# A nanobody against kynurenine formamidase

An arginine in a surface loop of kynurenine formamidase (BNA7) from *Scheffersomyces stipitis* marked the site studied here. The starting nanobody's CDR3 met it with hydrogen bonds, while CDR1 and CDR2 lay against nearby proline and phenylalanine rings. All structures and outcomes below were computed, and none was measured.

Target sequence: MSEKIVFYGKEQLQRIRIFNYSESNDKTLIVLHGGGWRDPRNSYNDFEDMANYILEEKKATNINIIGIDYRLSPFIKHPVHLIDVLTAFRYILENYKTGQLSIVGHSVGATLLLEILNYVEIIQTGLEQLETSEPSIEELQTLFDFISKNLTFKTMYFLDGIYDVRALLEEYPSYDFFVKSAFVSTVAIEEASQLSWKQHNEAFKIAVDKYEILHSLEDELLSLNQPKLFAKYLQDRKIECSFRTGNWGEHEQVYRSQAVSEHVLQNM

Starting nanobody: EVQLVESGGGLVQPGGSLRLSCAASGFTFDEPYMTWVRQAPGKGLEWVAIINQDGEMTDYVDSVKGRFTISRDNAKKSLYLQMNSLRAEDTAVYYCARWGKLSENEWFDYRGQGTLVTVSS

Structure prediction before any mutation:
């Protein structure tokens, strides 16, 4: 596996790690870490064990693996994490032949995957609440135009995710400390949650062939309520999804589980 | 084992200043963000300030912005809080803490035993 780091922006955390790459590979797995929008000890390196399992233990020969880092709270606020992720995707798609893309998102990485499905409204509404001039309206529109034309996914894997922040805080009121560090206000939290869960007949902004929901029964931070809510949301929209559980370790261990890595490999 | 030991608290009159120090050991000090939290008598914990690994980025709770300054010295494995223009409402036990992975209740995964700051005339 490679230690290659590439920057898609000016800030230290606006970077990707290329675990491996060949332009002849016809599949690419993107890995997106969690850490409550805030923990600098979470990074694309959370997925080193998954990458090692796929590339070195199973010796898969047709798959690229690329990890995305993004800026963290409290120094930046929603929707800046999501803007960074989309900027990383633009950089990847402009500079690499990826073939079919699949993505794993862990914890708030899964939150970001859900937000990608309706990214335009979520980003526009979030930026109205920030005191910032960046990105400019023109820069944002250019990014949106690129993403709408170029970004699709074969499979999205949602691993021990947070999907409904309001429901999270009702179940675990003490989690407001990290949610508050990621959003400029309570109003911003409510609006982001509502926009992620809008019911309407229109298709998502990003095409996705398969939705895979994974949740460790041993997760000490998140009950099954979160993935059950997301599965029901997809079902209500007539979207098929797979929902799997297993004994895959605690919240910060699940992405290190060989069983999870094997499932990801087999379903790309 | 992680250890965080605060010092520098005491009694000060309104408008005065104090500098809190925190000595850290048992972990690689320059990897985590570091934070100060406080607990006023009879109240819950309140987050006060945070600093990133190299000290270039900081943030504060609104009530202390412009009055408090967080800093760190990675070579000395030390965290500091300079508190100016102190008010009675700043009276609390102040805890040095490591900005942590998620937990049920806290902004941090470890804190020290705290140092008492009393602002009274």
């Amino acid at each position: 596996m490679s230690e290659k780091i590439v920057f898609y922006g000016k800030e230290q955390l606006q970077r990707i790690r290329i675990f491996n790459y060949s332009e002849s590979n016809d599949k690419t797995l993107i890995v997106l870490h969690g850490g409550g929008w805030r923990d600098p000890r979470n990074s694309y390196n959370d997925f080193e064990d998954m990458a090692n399992y796929i590339l070195e233990e199973k010796k898969a020969t047709n798959i690229n693996i690329i990890g995305i880092d993004y800026r963290l709270s409290p120094f930046i606020k929603h929707p800046v994490h999501l803007i960074d992720v989309l900027t990383a995707f633009r950089y990847i798609l402009e500079n690499y032949k990826t073939g079919q893309l699949s993505i794993v998102g862990h914890s708030v990485g899964a939150t970001l995957l859900l937000e990608i499905l309706n990214y335009v409204e979520i980003i526009q509404t979030g930026l109205e609440q920030l005191e910032t001039s960046e990105p400019s309206i023109e820069e944002l529109q250019t990014l949106f135009d690129f993403i709408s034309k170029n970004l699709t996914f074969k499979t999205m894997y949602f691993l021990d995710g947070i999907y409904d922040v309001r429901a999270l805080l009702e179940e675990y009121p003490s989690y407001d400390f990290f949610v508050k560090s990621a959003f400029v206000s309570t109003v911003a939290i409510e609006e982001a949650s509502q926009l992620s869960w809008k019911q309407h007949n229109e298709a998502f902004k990003i095409a996705v062939d398969k939705y895979e929901i994974l949740h460790s029964l041993e997760d000490e931070l998140l009950s099954l309520n979160q993935p059950k809510l997301f599965a029901k949301y997809l079902q209500d929209r007539k979207i098929e999804c797979s929902f799997r559980t297993g004994n895959w370790g605690e919240h910060e261990q699940v992405y290190r589980s060989q069983a999870v890595s094997e499932h990801v490999l087999q379903n790309m | 084992e992680v250890q965080l030991v605060e010092s520098g608290g005491g009694l000060v009159q309104p408008g005065g200043s104090l500098r809190l120090s925190c000595a850290a050991s048992g972990f690689t000090f320059d990897e985590p963000y570091m934070t100060w939290v406080r607990q006023a008598p009879g109240k819950g914990l309140e987050w006060v300030a945070i600093i990133n690994q190299d000290g270039e980025m900081t943030d504060y709770v609104d009530s202390v912005k412009g009055r408090f300054t967080i800093s760190r010295d990675n070579a000395k494995k030390s965290l500091y809080l300079q508190m100016n223009s102190l008010r009675a409402e700043d009276t609390a036990v102040y805890y040095c803490a490591r900005w942590g992975k998620l937990s049920e209740n806290e902004w941090f995964d470890y804190r020290g035993q705290g140092t008492l700051v009393t602002v009274s005339s």

Numbering is sequential along each chain and follows no antibody scheme. Every mutation was in the binder, and each design was built on the running best and compared with it.

## CDR3 and CDR1 at the arginine loop

The first design combined p.Gly100Asp and p.Glu106Asn. The backbone of Gly100 had hydrogen-bonded to that arginine, target Arg38, and Glu106 had grazed target Phe177. The pair was predicted to destabilize the complex greatly and was dropped. No reliable binding pose emerged. A side chain at position 100 may have crowded the target loop, although neither mutation was tested alone.

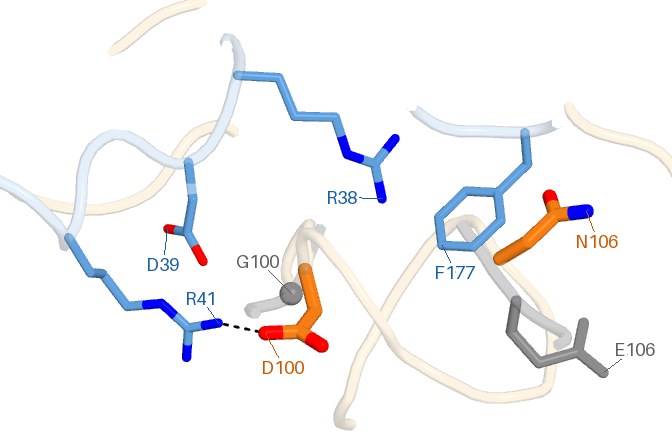
The p.Gly100Asp and p.Glu106Asn sites near target Arg38, Asp39, Arg41 and Phe177, with old side chains gray, new ones orange and target residues blue. Throughout, dashed lines are the polar contacts of just the one model drawn; some don't hold up in repeat predictions, and the text doesn't count them.

Next came p.Tyr33Leu with p.Trp99Ser. Tyr33 had rested on target Pro40 and Phe75, while Trp99 had touched target Pro74 and hydrogen-bonded to Arg38 and Arg41. Severe destabilization was predicted, so the starting nanobody remained the running best. The binder could not be placed with confidence, plausibly because so much aromatic surface had been removed at once.

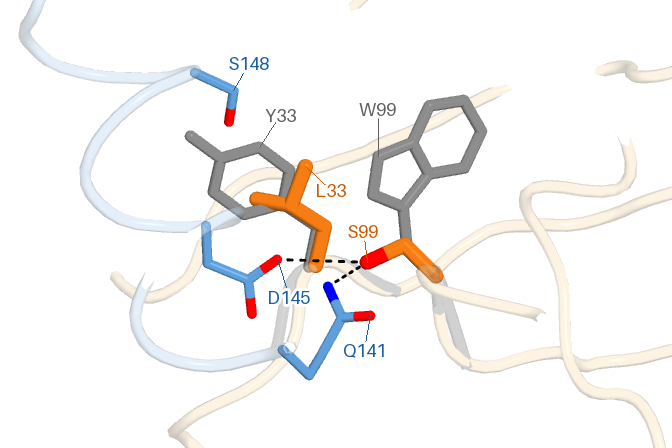
The p.Tyr33Leu and p.Trp99Ser sites, with the earlier binder superimposed and target Gln141, Asp145 and Ser148 drawn.

## CDR2 against target Phe75

Another design paired p.Met57Leu with p.Glu106Ser. Met57 had lain against target Phe75, and Glu106 at the edge of target Phe177. Together the mutations were predicted to stabilize the complex, and both were carried forward. Leu57 kept the Phe75 contact, and Ser106 brushed target Arg38 and Phe177. Binder Asn105 reached target Tyr175, while binder Lys101 lost a backbone hydrogen bond to target Asp39. Either the less flexible leucine or the removal of a negative charge could have helped.

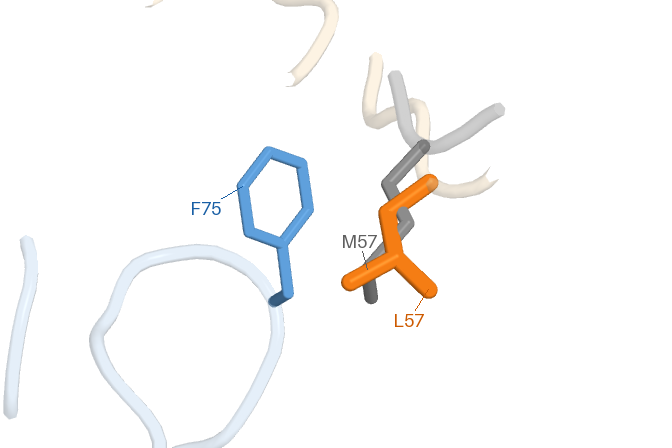
The p.Met57Leu site beside target Phe75.

The mutation p.Ile50Trp replaced a side chain that sat against target Pro74 and Phe75. It was predicted to destabilize the complex sharply and was set aside. With no trustworthy pose, new contacts could not be assigned, but the indole ring was probably too large for the space.

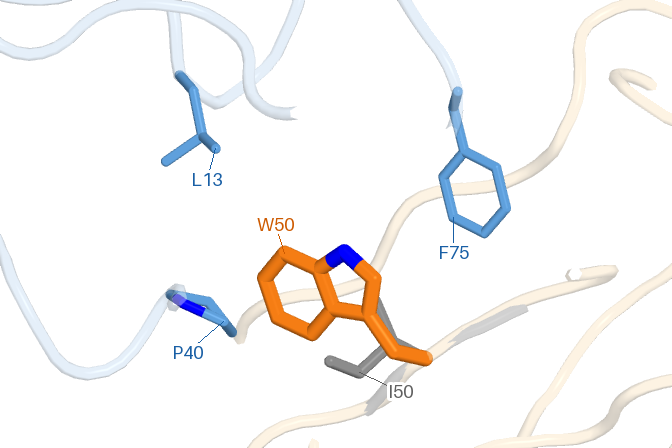
The p.Ile50Trp site, with the earlier binder superimposed and target Leu13, Pro40 and Phe75 drawn.

In p.Leu57Tyr, an aromatic ring took the place of the leucine on target Phe75. The prediction was a much less stable complex, and leucine stayed. Tyr57 still touched Phe75 and added a hydrogen bond to target Glu11. However, binder Glu56 now lay near that same acid, and binder Trp99 lost its backbone bond to target Arg41. Repulsion and disturbed CDR3 contacts may have outweighed the new bond.

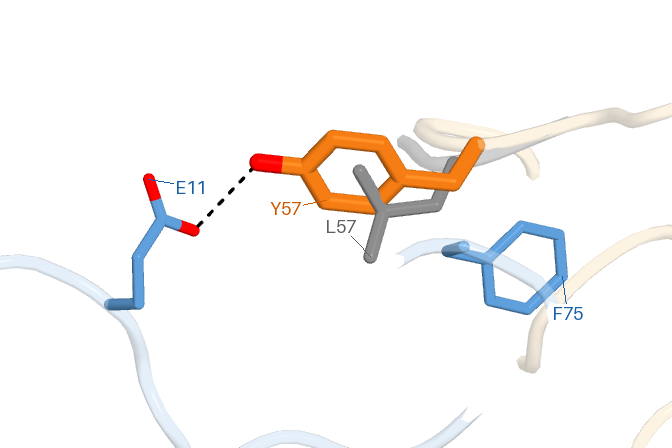
The p.Leu57Tyr site with target Glu11 and Phe75.

## From target Arg38 to Pro74 and Phe75

With p.Trp99Gln, a polar amide replaced a ring that had leaned on target Arg38 and bonded to its backbone. Predicted stability was essentially unchanged, and the running best kept tryptophan. Gln99 preserved those contacts and the backbone bond to target Arg41, and added a hydrogen bond to Arg38. Like indole, its amide can donate a hydrogen bond, which may have mattered more here than aromatic bulk.

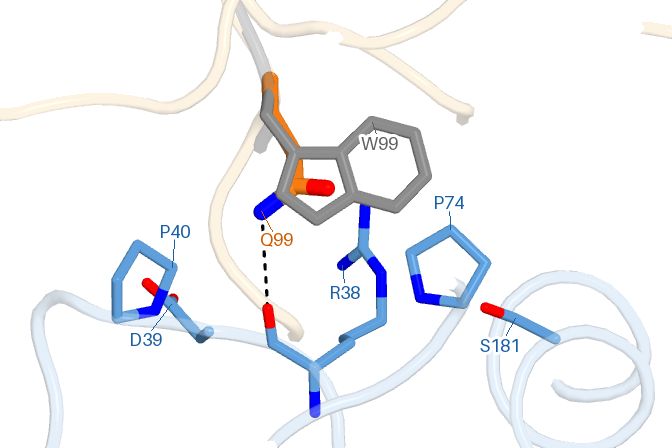
The p.Trp99Gln site among target Arg38, Asp39, Pro40 and Pro74.

The mutation p.Ile50Val trimmed a carbon from the side chain facing target Pro74 and Phe75. It was predicted to stabilize the complex and joined the running best. Val50 held both contacts, binder Asp59 and Trp99 settled against Pro74, and binder Asn105 bonded to target Ser174. The smaller residue seemingly let its neighbours approach, consistent with the result for tryptophan at position 50.

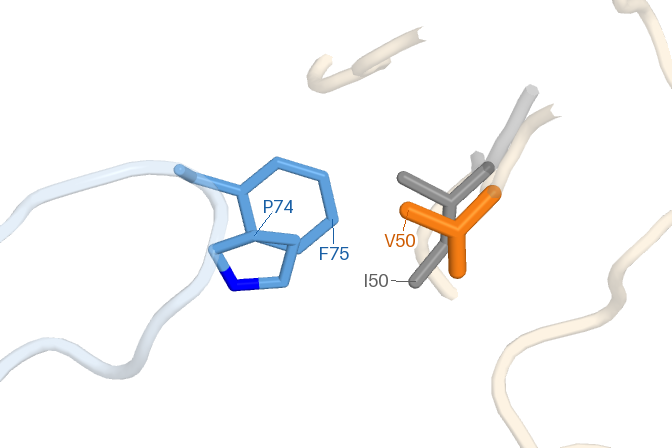
The p.Ile50Val site facing target Pro74 and Phe75.

The mutation p.Leu57Val shortened another side chain touching target Phe75. Strong destabilization was predicted, and leucine was again retained. Val57 still reached the ring, but the contact of binder Asp59 with target Pro74 disappeared, as did the bond from binder Asn105 to target Ser174. Given the tyrosine result, position 57 appeared sensitive to both length and shape.

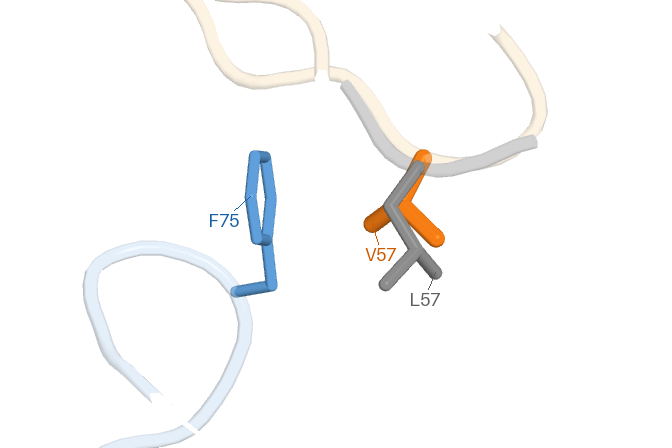
The p.Leu57Val site next to target Phe75.

## The aromatic flanks, target Tyr175 and Phe75

In p.Asn105Gln, an amide that had bonded to target Ser174 and touched Tyr175 was lengthened. The change was predicted neither to stabilize nor to destabilize the complex appreciably, and was not kept. Gln105 lost the hydrogen bond but contacted target Tyr175 and Leu221, and binder Lys101 formed a salt bridge with target Asp39. Gains and losses perhaps cancelled.

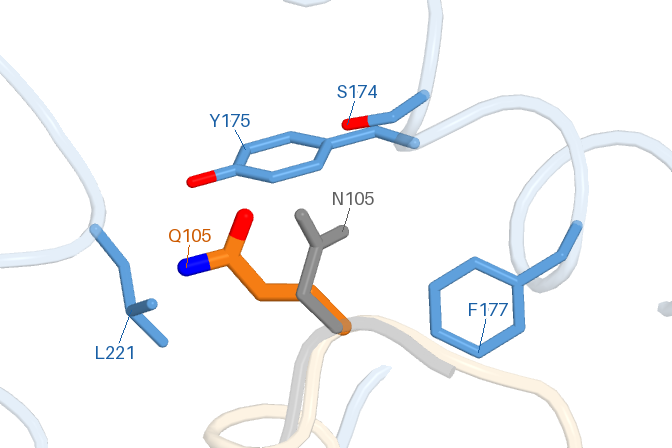
The p.Asn105Gln site with target Ser174, Tyr175, Phe177 and Leu221.

The next design carried p.Tyr33Leu alone, replacing the ring that spanned target Pro40 and Phe75. This was predicted to destabilize the complex greatly, so tyrosine remained. Leu33 reached only Pro40, and binder Trp99 lost its bond to the backbone of target Arg38. New salt bridges to target Lys77 and Arg41 apparently could not compensate. This mutation might therefore have sufficed to explain the earlier result with p.Trp99Ser, though serine's own effect stayed unknown.

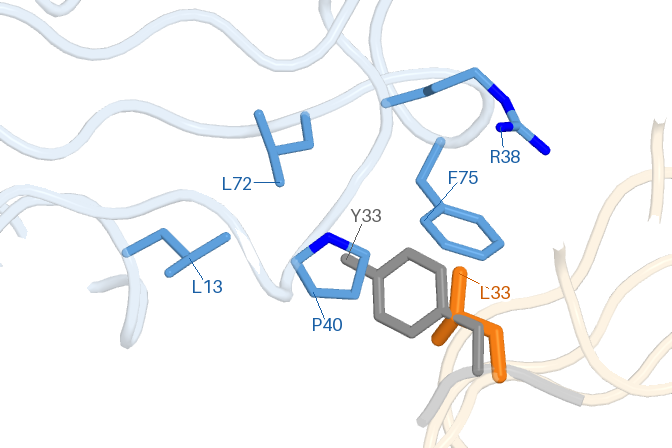
The p.Tyr33Leu site near target Arg38, Pro40, Leu72 and Phe75.

The mutation p.Asn105Lys put a positive charge where asparagine had met target Ser174 and Tyr175. A slight stabilization was predicted, and lysine was carried forward. Lys105 lay along Tyr175 without the Ser174 bond. Lysine's long chain and charge can suit an aromatic face, but the contacts alone did not explain the gain.

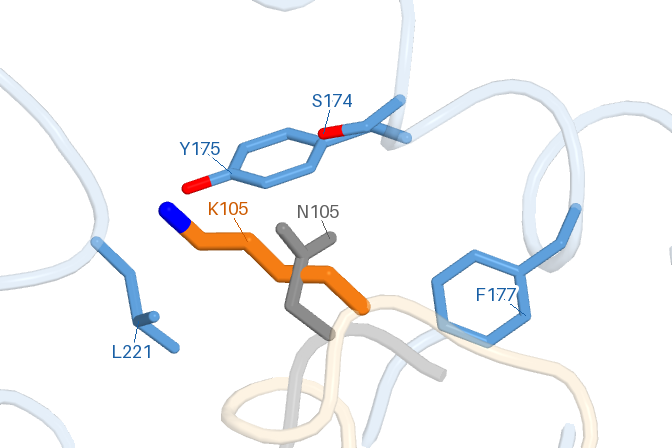
The p.Asn105Lys site with target Ser174, Tyr175, Phe177 and Leu221.

## Around target Arg41 and Leu221

One design joined p.Gly100Tyr to p.Ser103Arg. Gly100 had made its backbone bond to target Arg38, while Ser103 had only skimmed target Glu220 and Leu221. The combination was predicted to destabilize the complex and was discarded. The binder shifted, leaving Tyr100 against target Arg41 and Arg103 without a lasting partner, and binder Leu102 left target Phe178. As with aspartate, a lack of room at position 100 was a plausible but unisolated cause.

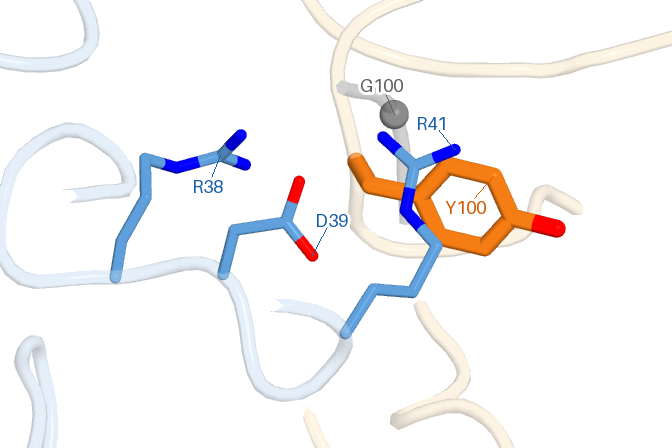
The p.Gly100Tyr site beside target Arg38, Asp39 and Arg41.

Then p.Pro32Tyr was combined with p.Ser103Lys. Pro32 had made no persistent target contact, and Ser103 lay at the fringe of target Glu220 and Leu221. Predicted to stabilize the complex, both entered the running best. Tyr32 rested against target Arg41, whereas Lys103 made the same glancing contacts as serine. An aromatic ring against arginine is often favorable, but so is lysine near glutamate, and the credit could not be divided.

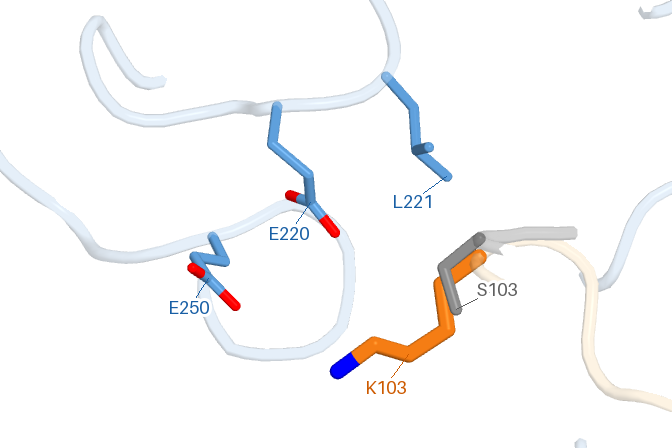
The p.Ser103Lys site near target Glu220, Leu221 and Glu250.

The mutation p.Leu102Ile moved the branch point of a side chain lodged among target Gly36, Phe178 and Leu221. It was predicted to stabilize the complex slightly and was kept. Ile102 retained those partners and also touched target Arg38 and Phe177, suggesting a closer fit at the same size.

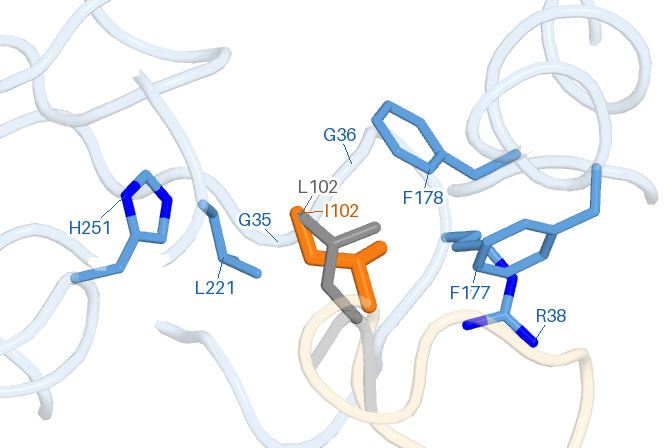
The p.Leu102Ile site among target Gly36, Arg38, Phe177, Phe178 and Leu221.

## The whole interface

That design was the best overall, with a complex predicted to be far more stable than the starting one. It carried p.Pro32Tyr, p.Ile50Val, p.Met57Leu, p.Leu102Ile, p.Ser103Lys, p.Asn105Lys and p.Glu106Ser.

Final nanobody: EVQLVESGGGLVQPGGSLRLSCAASGFTFDEYYMTWVRQAPGKGLEWVAVINQDGELTDYVDSVKGRFTISRDNAKKSLYLQMNSLRAEDTAVYYCARWGKIKEKSWFDYRGQGTLVTVSS

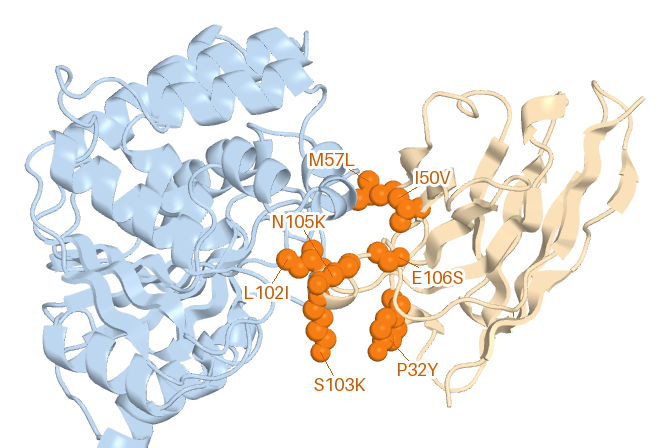
The final complex, with the target pale blue, the binder pale orange and side chains that differ from the start as orange spheres.

Around target Phe75, the predictions favored carefully sized binder side chains: tyrosine at 33, a small valine at 50 and leucine at 57. Along target Arg38 and Arg41, they favored designs with a hydrogen-bond donor at binder position 99, either tryptophan or glutamine, and, on evidence from paired mutations only, glycine at 100 and tyrosine at 32. Binder Trp107 and Asp109 also engaged these arginines but were never varied. Smaller preferences emerged for isoleucine at 102, among the target's hydrophobic residues, and lysine at 105, against target Tyr175.

The predictions argued against tryptophan at 50, tyrosine or valine at 57, leucine at 33 and probably added bulk at 100. New hydrogen bonds or salt bridges did not rescue designs that disturbed the modelled fit around target Phe75.